# Fitting a Helical Minibinder to a Bacillales Dehydrogenase

A protein surface that mixes aromatic rings with charged side chains and exposed backbone poses two problems at once. A binder must cover the nonpolar parts closely enough to displace water, and it must also supply partners for the polar groups that it buries. The target here, a dehydrogenase from Bacillales (possibly a single domain of it), offers such a site: a helix bearing tyrosine, phenylalanine and alanine, bordered by strands and loops.

Target sequence: MTLKWKIENSIFDSLFEADVWADSIANEMYAKLYDGYDTCDYKIAYGLAFRLAAIEEFRVITDNSIEDRYKVWVMPSTKGRIFQ

Starting minibinder, 93 residues: SKELIKLVEEKIAKLEAAKDKEPKEILKIIIEVVEDVMKKMKLPEYIKAIFDIILKQAKKMKNPSLSQALDIIEMALFTLHMVKGLLEKQAAQ

Modelled complex:
Amino acid sequence: MTLKWKIENSIFDSLFEADVWADSIANEMYAKLYDGYDTCDYKIAYGLAFRLAAIEEFRVITDNSIEDRYKVWVMPSTKGRIFQ
Amino acid sequence: SKELIKLVEEKIAKLEAAKDKEPKEILKIIIEVVEDVMKKMKLPEYIKAIFDIILKQAKKMKNPSLSQALDIIEMALFTLHMVKGLLEKQAAQ
Repeated sequence: MTLKWKIENSIFDSLFEADVWADSIANEMYAKLYDGYDTCDYKIAYGLAFRLAAIEEFRVITDNSIEDRYKVWVMPSTKGRIFQ
Repeated sequence: SKELIKLVEEKIAKLEAAKDKEPKEILKIIIEVVEDVMKKMKLPEYIKAIFDIILKQAKKMKNPSLSQALDIIEMALFTLHMVKGLLEKQAAQ
């Protein structure tokens, strides 16, 4: 299955601004506008991964193996289906 | 276990105390704390992913500002509090 990606190069100066932005990205991913987000700003990647991890429907996956790129994407979560 | 909860509490205290240090020393302490936690604990994949982001950035910064170092330490602290909460929830089951 092919994932839909949003790729951005914006970098915020502060953790607060990056966190506000990460919240908007998490909402868009929850609305299924795209499945993955690729950014050069670690602050956004951190805030996004943290928010997506709190969503029971999602399994969060990251890849930071490429210099200055942080990829965060989601798959359907078994933890939401395993809860007894 | 209670032993792991105590470990995480000690790491949180160490990071809080590190806020008074030079920016490079703050990053060094973050790396040491996060690597030690990851070595000594079996963490969920999503927690490891968050810690990997923190480690990558902390290791990459050559001349961090105090603001940058404090931002990263807050990320590490917030994540450690989440780990502590997970351990406490498991211990209550």

All structures and binding effects here are model predictions, and experiments might show something different. Each trial makes one substitution in the baseline, meaning the best design so far, and is compared with it.

## Trial 1: F78M

Predicted affinity after F78M stands far above that of the starting design. On binder helix 4, both Phe78 and its replacement rest against target Phe50. New contacts appear elsewhere, between binder Ile50 and target Ala49 and between binder Val83 and target Phe83. Flexible methionine may let the surfaces settle together better than a rigid ring does. F78M is carried forward.

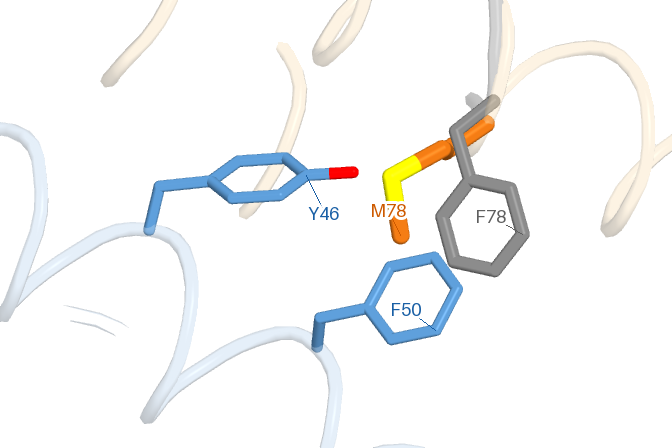
F78M beside target Tyr46 and Phe50, with the old side chain in gray, the new one in orange and target residues in blue. In every panel, a dashed line is a polar contact in that particular model; some don't hold up in repeat predictions, and the text doesn't count them.

## Trial 2: D71V

What D71V does to modelled binding is reduce it sharply from the baseline. Asp71, on binder helix 4, lies against target Leu15, whereas the valine variant cannot be placed reliably on the target. That contact alone does not explain the loss, although the carboxylate may suit a position near target Lys43. Asp71 stays.

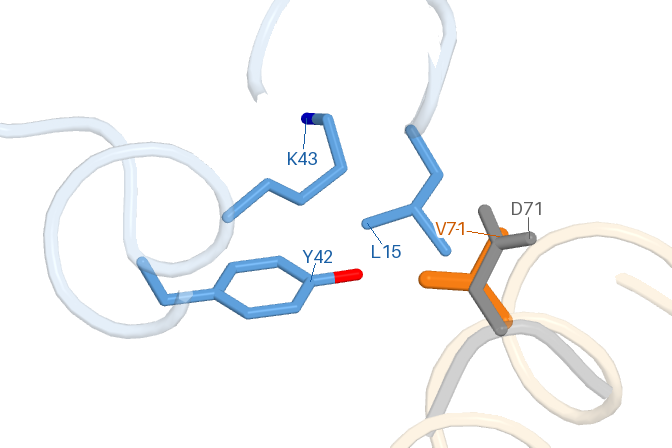
D71V with target Leu15, Tyr42 and Lys43.

## Trial 3: Q57M

Binding is computed for Q57M, and the result is a large loss relative to the baseline. Gln57, on binder helix 3, leans on target Tyr42 and hydrogen bonds to target Tyr70. Methionine has a similar length but lacks the amide, and no dependable complex emerges, suggesting that the polar tip matters. Gln57 is kept.

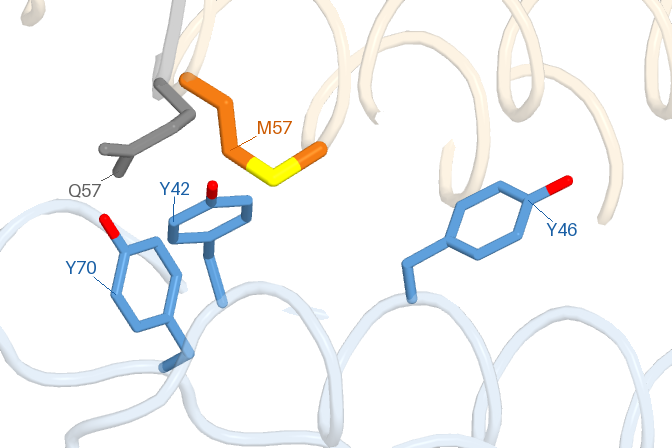
Q57M among target Tyr42, Tyr46 and Tyr70.

## Trial 4: I50Y

Expected affinity after I50Y falls far below that of the baseline. Ile50, on binder helix 3, fits against Tyr46, Ala49 and Phe50 of the target helix. With tyrosine, the binder's placement becomes uncertain. The long, rigid ring probably needs more room than the facing helices allow, and Ile50 remains.

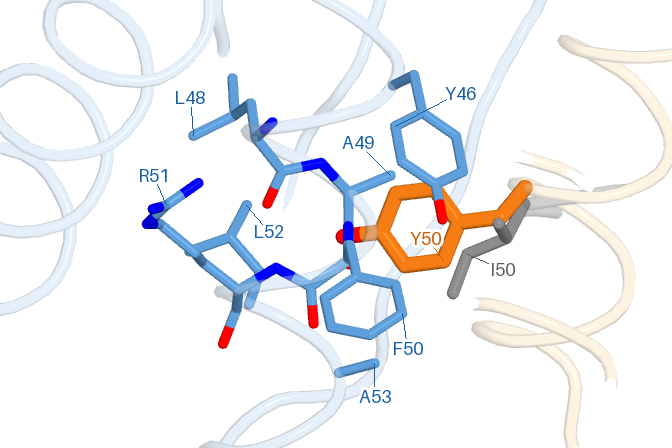
I50Y, laid onto the earlier design's pose, with target residues including Tyr46, Ala49, Phe50 and Ala53.

## Trial 5: M82I

M82I greatly reduces predicted binding relative to the baseline. Either side chain on binder helix 4 touches target Phe50, and binder Ile72 gains a contact with target Tyr42. However, binder Tyr46, Ile53 and Asp71 part from target Arg81, Tyr70 and Leu15, respectively. Isoleucine branches close to the backbone, which may shift how the whole binder sits. Met82 is retained.

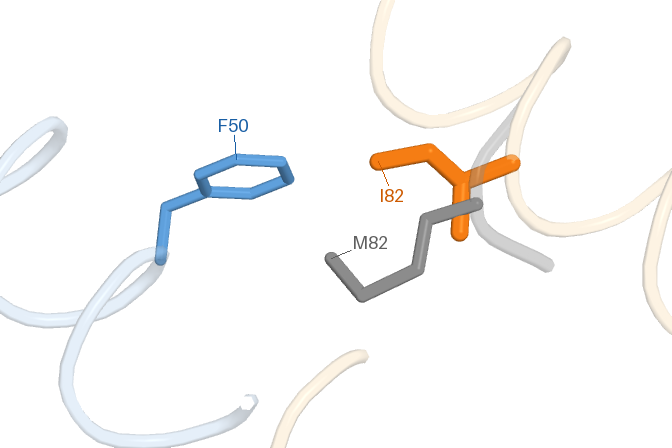
M82I next to target Phe50.

## Trial 6: Q57Y

For Q57Y, the computed result is a large loss of binding against the baseline. Binder Gln57 engages target Tyr42 and Tyr70, but the variant has no well-defined bound arrangement. Tyrosine can form hydrogen bonds, yet its hydroxyl lies farther out than the amide and probably cannot reproduce that geometry. The baseline is unchanged.

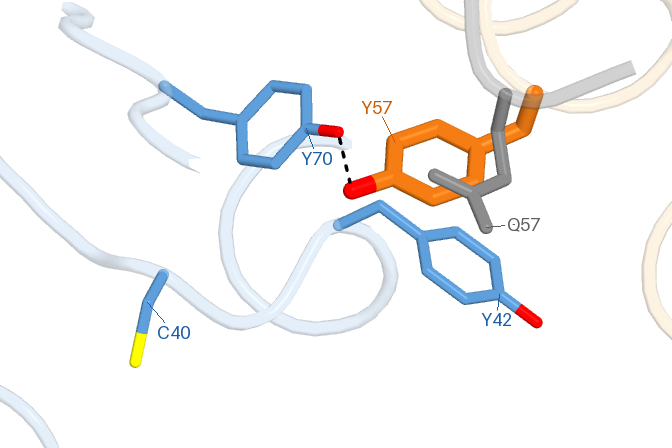
Q57Y with target Cys40, Tyr42 and Tyr70.

## Trial 7: D71F

Modelled affinity after D71F stands far below that of the baseline. The contact between binder Asp71 and target Leu15 gives way to a complex too uncertain to interpret. Small and large hydrophobic replacements both fare poorly, suggesting that polarity or charge matters here despite the neighboring leucine. Aspartate again stays.

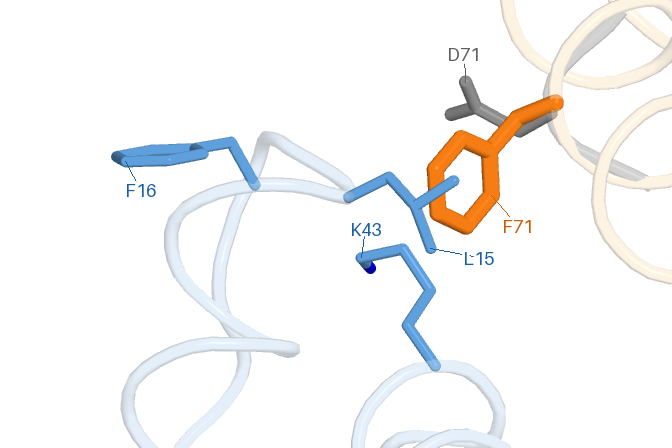
D71F, laid onto the earlier design's pose, with target Leu15, Phe16 and Lys43.

## Trial 8: Q57W

What Q57W does to predicted binding is weaken it greatly compared with the baseline. The indole touches target Tyr42, Tyr46 and Tyr70, but lacks glutamine's hydrogen bond to Tyr70. Binder Lys56 also loses its bonds to the backbone of target Ile66 and Arg69, and binder Pro44 leaves target Phe83. Added aromatic contact apparently cannot repay the disrupted polar interactions, and the substitution is dropped.

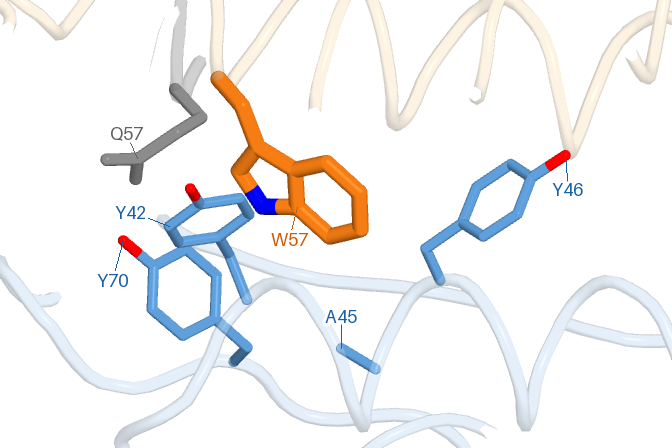
Q57W among target Tyr42, Ala45, Tyr46 and Tyr70.

## Trial 9: I53Q

Binding is modelled for I53Q, and the result is a steep loss relative to the baseline. Ile53, on binder helix 3, nestles among target Ala45, Tyr46 and Tyr70; the glutamine variant finds no convincing placement. Burying an amide in this largely nonpolar patch probably strips away water without adequate compensation. Ile53 is kept.

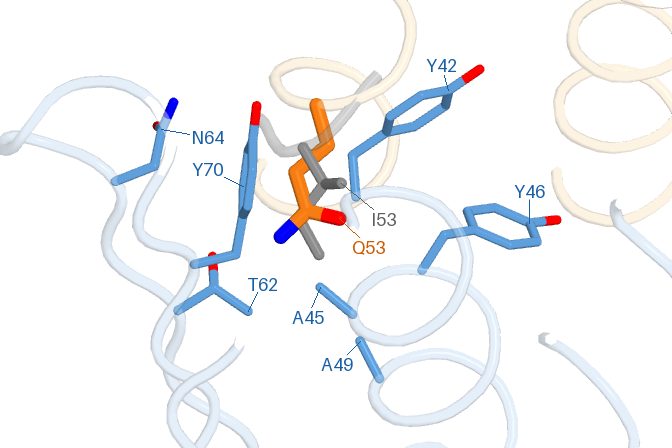
I53Q with target residues including Ala45, Tyr46, Thr62 and Tyr70.

## Trial 10: P44Y

Predicted affinity after P44Y stands about level with that of the baseline. Pro44, in the binder loop before helix 3, touches target Phe83. Tyrosine extends along target Arg81 through Gln84 and hydrogen bonds to the backbone of Ile82 and Phe83, while binder Ile72 meets target Tyr42. These added contacts bring no clear benefit, perhaps because ordering the target's chain end has a cost. Pro44 stays.

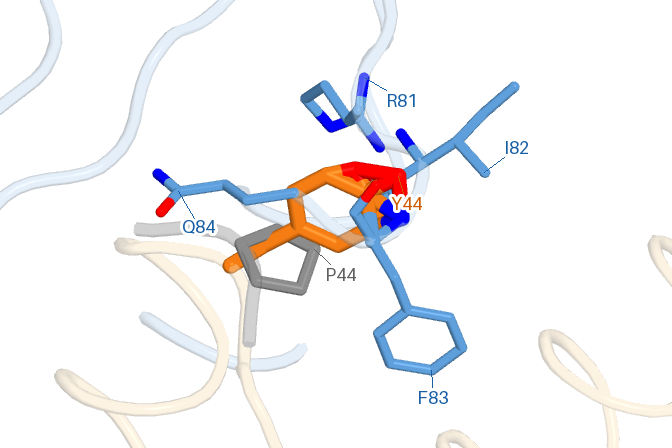
P44Y alongside target Arg81, Ile82, Phe83 and Gln84.

## Trial 11: M75D

M75D strongly reduces expected binding relative to the baseline. Met75, on binder helix 4, spans target Leu15, Tyr42 and Tyr46, and its backbone hydrogen bonds to that last tyrosine. The aspartate variant yields no trustworthy complex. A short, charged side chain seems poorly suited to covering this nonpolar surface, and Met75 remains.

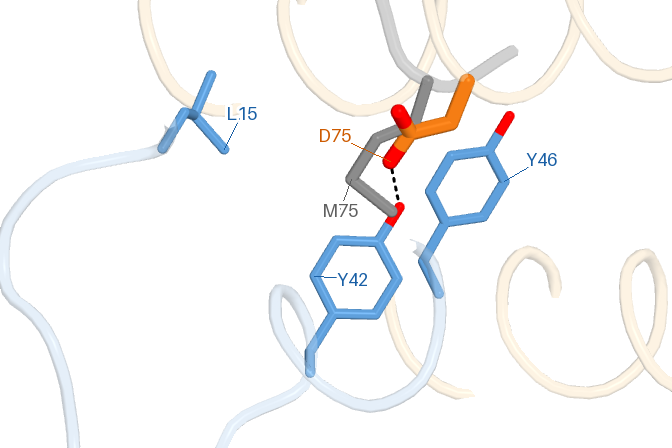
M75D with target Leu15, Tyr42 and Tyr46.

## Trial 13 is preceded by I54R

Binding is computed for I54R in trial 12, and the result is a large loss against the baseline. Ile54, on binder helix 3, rests on target Tyr46, whereas arginine leaves the binding geometry unresolved. Its length and charge are probably hard to accommodate beside a ring surrounded by nonpolar binder residues. Ile54 is retained.

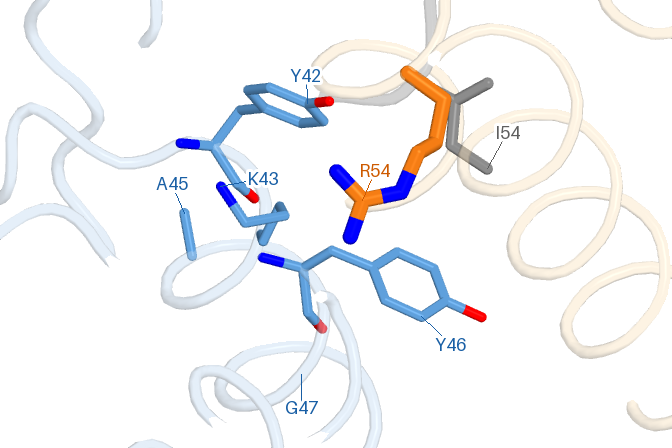
I54R, laid onto the earlier design's pose, with target residues including Tyr42, Lys43 and Tyr46.

## Trial 13: Q57R

Modelled affinity after Q57R stands below that of the baseline. Arginine preserves the contact with target Tyr42 but not the hydrogen bond to target Tyr70. Binder Ile72 and Met75 gain contacts with target Tyr42 and Lys43, respectively, while binder Gln90 loses its bond to the backbone of target Phe83. Every replacement tried at position 57 falls short, which suggests that glutamine's size and bonding geometry matter together. Gln57 stays.

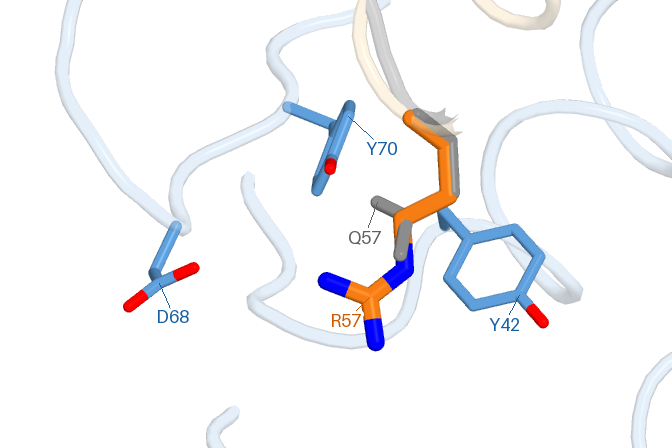
Q57R near target Tyr42, Asp68 and Tyr70.

## Trial 14: L43M

What L43M does to predicted binding is improve it greatly over the baseline. Both side chains reach target Phe83 from the binder loop, so the contact changes lie with their neighbors. Binder Lys42 gains a backbone-to-backbone hydrogen bond with target Gln84, and binder Pro44 gains contacts with target Arg81 and Ile82. Unbranched methionine may let the loop lie closer along the target's tail. L43M joins F78M in the baseline.

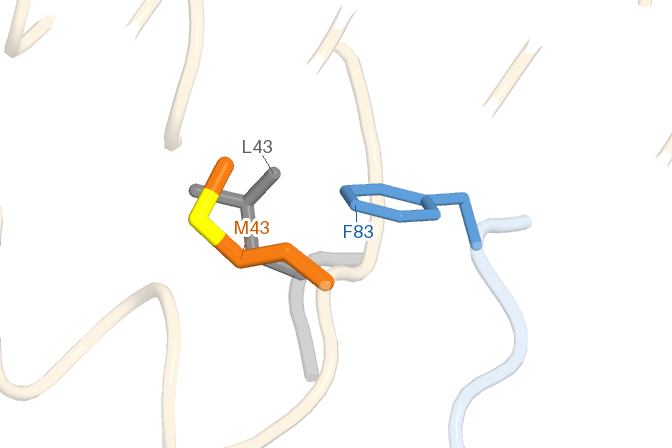
L43M beside target Phe83.

## Trial 15: A49Y

For A49Y, the computed result is a loss of binding relative to the new baseline. Ala49, on binder helix 3, touches target Thr62 and hydrogen bonds to it through its own backbone. Tyrosine reaches target Ile61 as well, but that bond disappears. Although binder Pro44 gains target Gly80, binder Ile50, Ile53 and Lys56 lose interactions with target Phe50, Tyr70 and Arg69, respectively. The ring may wedge helix 3 outward, and alanine is kept.

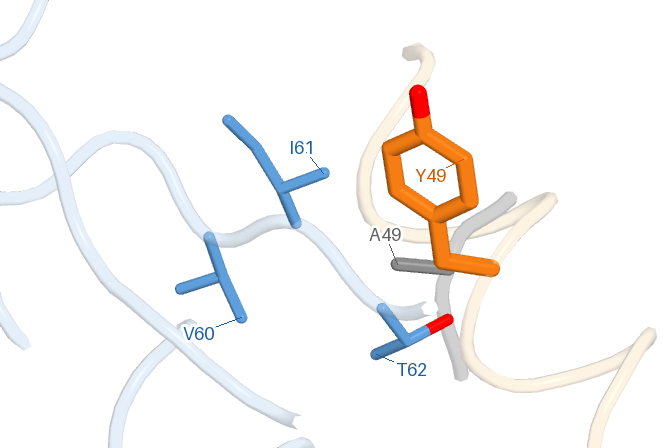
A49Y with target Val60, Ile61 and Thr62.

## Trial 16: Y46D

Predicted affinity after Y46D stands above that of the baseline. Binder Tyr46, early in helix 3, lies against target Ala53, Val60 and Arg81. Aspartate gives up Ala53 but still touches Val60, hydrogen bonds to its backbone and forms a salt bridge with Arg81.

Elsewhere, binder Glu45 loses its salt bridge with target Arg59, and target Thr62 loses its hydrogen bond with binder Ala49 and its contact with binder Ile53. The new polar pairings appear to outweigh these costs. Y46D is carried forward.

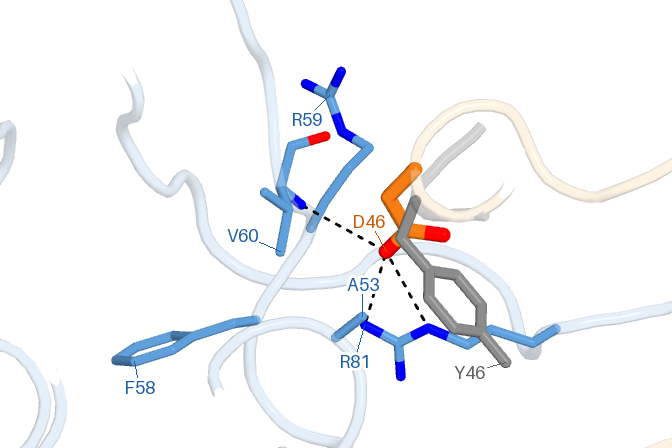
Y46D with target Ala53, Phe58, Arg59, Val60 and Arg81.

## Trial 17: M75D

Made in the L43M/Y46D/F78M baseline, M75D reduces modelled binding. This time the complex can be interpreted: binder Asp75 keeps the contact and backbone hydrogen bond with target Tyr46 and bonds to target Tyr42, but no longer covers target Leu15.

Binder Leu4 gains a contact with target Gln84, as does binder Ile53 with target Tyr42 and Thr62. Against this, binder Met61 and Glu74 part from target Tyr42 and Leu15, respectively, and binder Asp46 loses its bond to the backbone of target Val60. A new hydrogen bond apparently cannot replace methionine's nonpolar coverage, so Met75 stays.

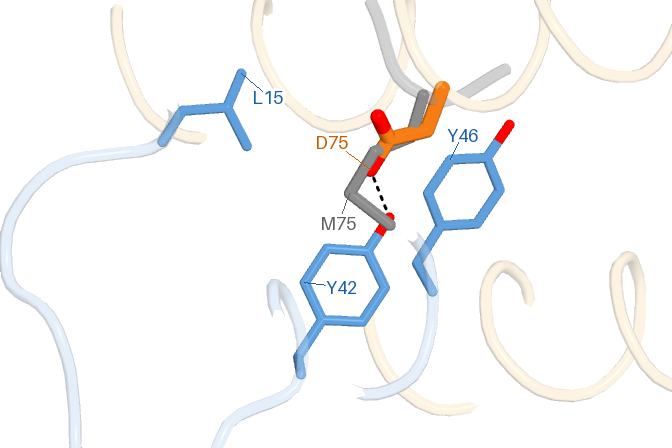
M75D beside target Leu15, Tyr42 and Tyr46.

## The final design: L43M/Y46D/F78M

The best design overall is L43M/Y46D/F78M. It is predicted to bind far better than the start, and its interface is modelled with confidence.

Final sequence: SKELIKLVEEKIAKLEAAKDKEPKEILKIIIEVVEDVMKKMKMPEDIKAIFDIILKQAKKMKNPSLSQALDIIEMALMTLHMVKGLLEKQAAQ

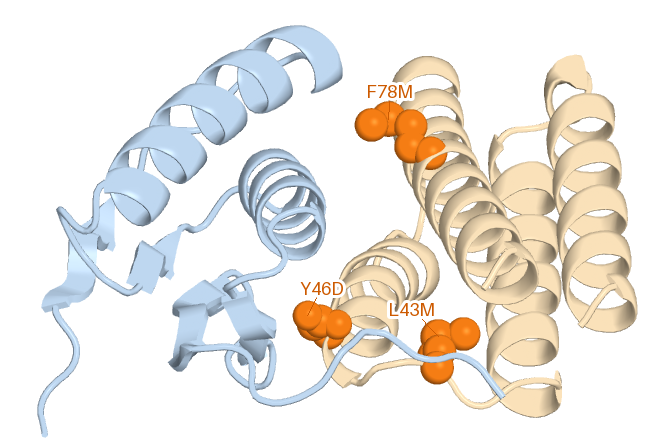
The whole final complex, with the target in pale blue, the binder in pale orange and the L43M/Y46D/F78M side chains as orange spheres.

## What this target wants from a binder

The predictions favor an aliphatic core laid over the target's aromatic helix. Binder Ile50, Ile53 and Ile54 gather around target Tyr46, binder Met75 spans target Leu15, Tyr42 and Tyr46, and binder Met78 and Met82 cover target Phe50. Binder Met43 meets Phe83 on the target's tail. Methionine is preferred to the alternative tried at each of binder positions 43, 78 and 82, plausibly because it adapts its shape to a ring.

Around that core, the models favor well-placed polar groups: binder Gln57 for target Tyr70, binder Asp46 for target Arg81 and the Val60 backbone, and aspartate over a hydrophobic residue at binder position 71. Binder Lys56 also bonds to the backbone of a target loop, although no trial tests it directly.

The changes to avoid, by these predictions, are polar or charged side chains at binder positions 53, 54 and 75, bulky rings at 49, 50, 57 and 71, and branching near the backbone at 82. Extra contacts at one position are a poor guide by themselves, so each substitution should be judged by what happens across the whole interface.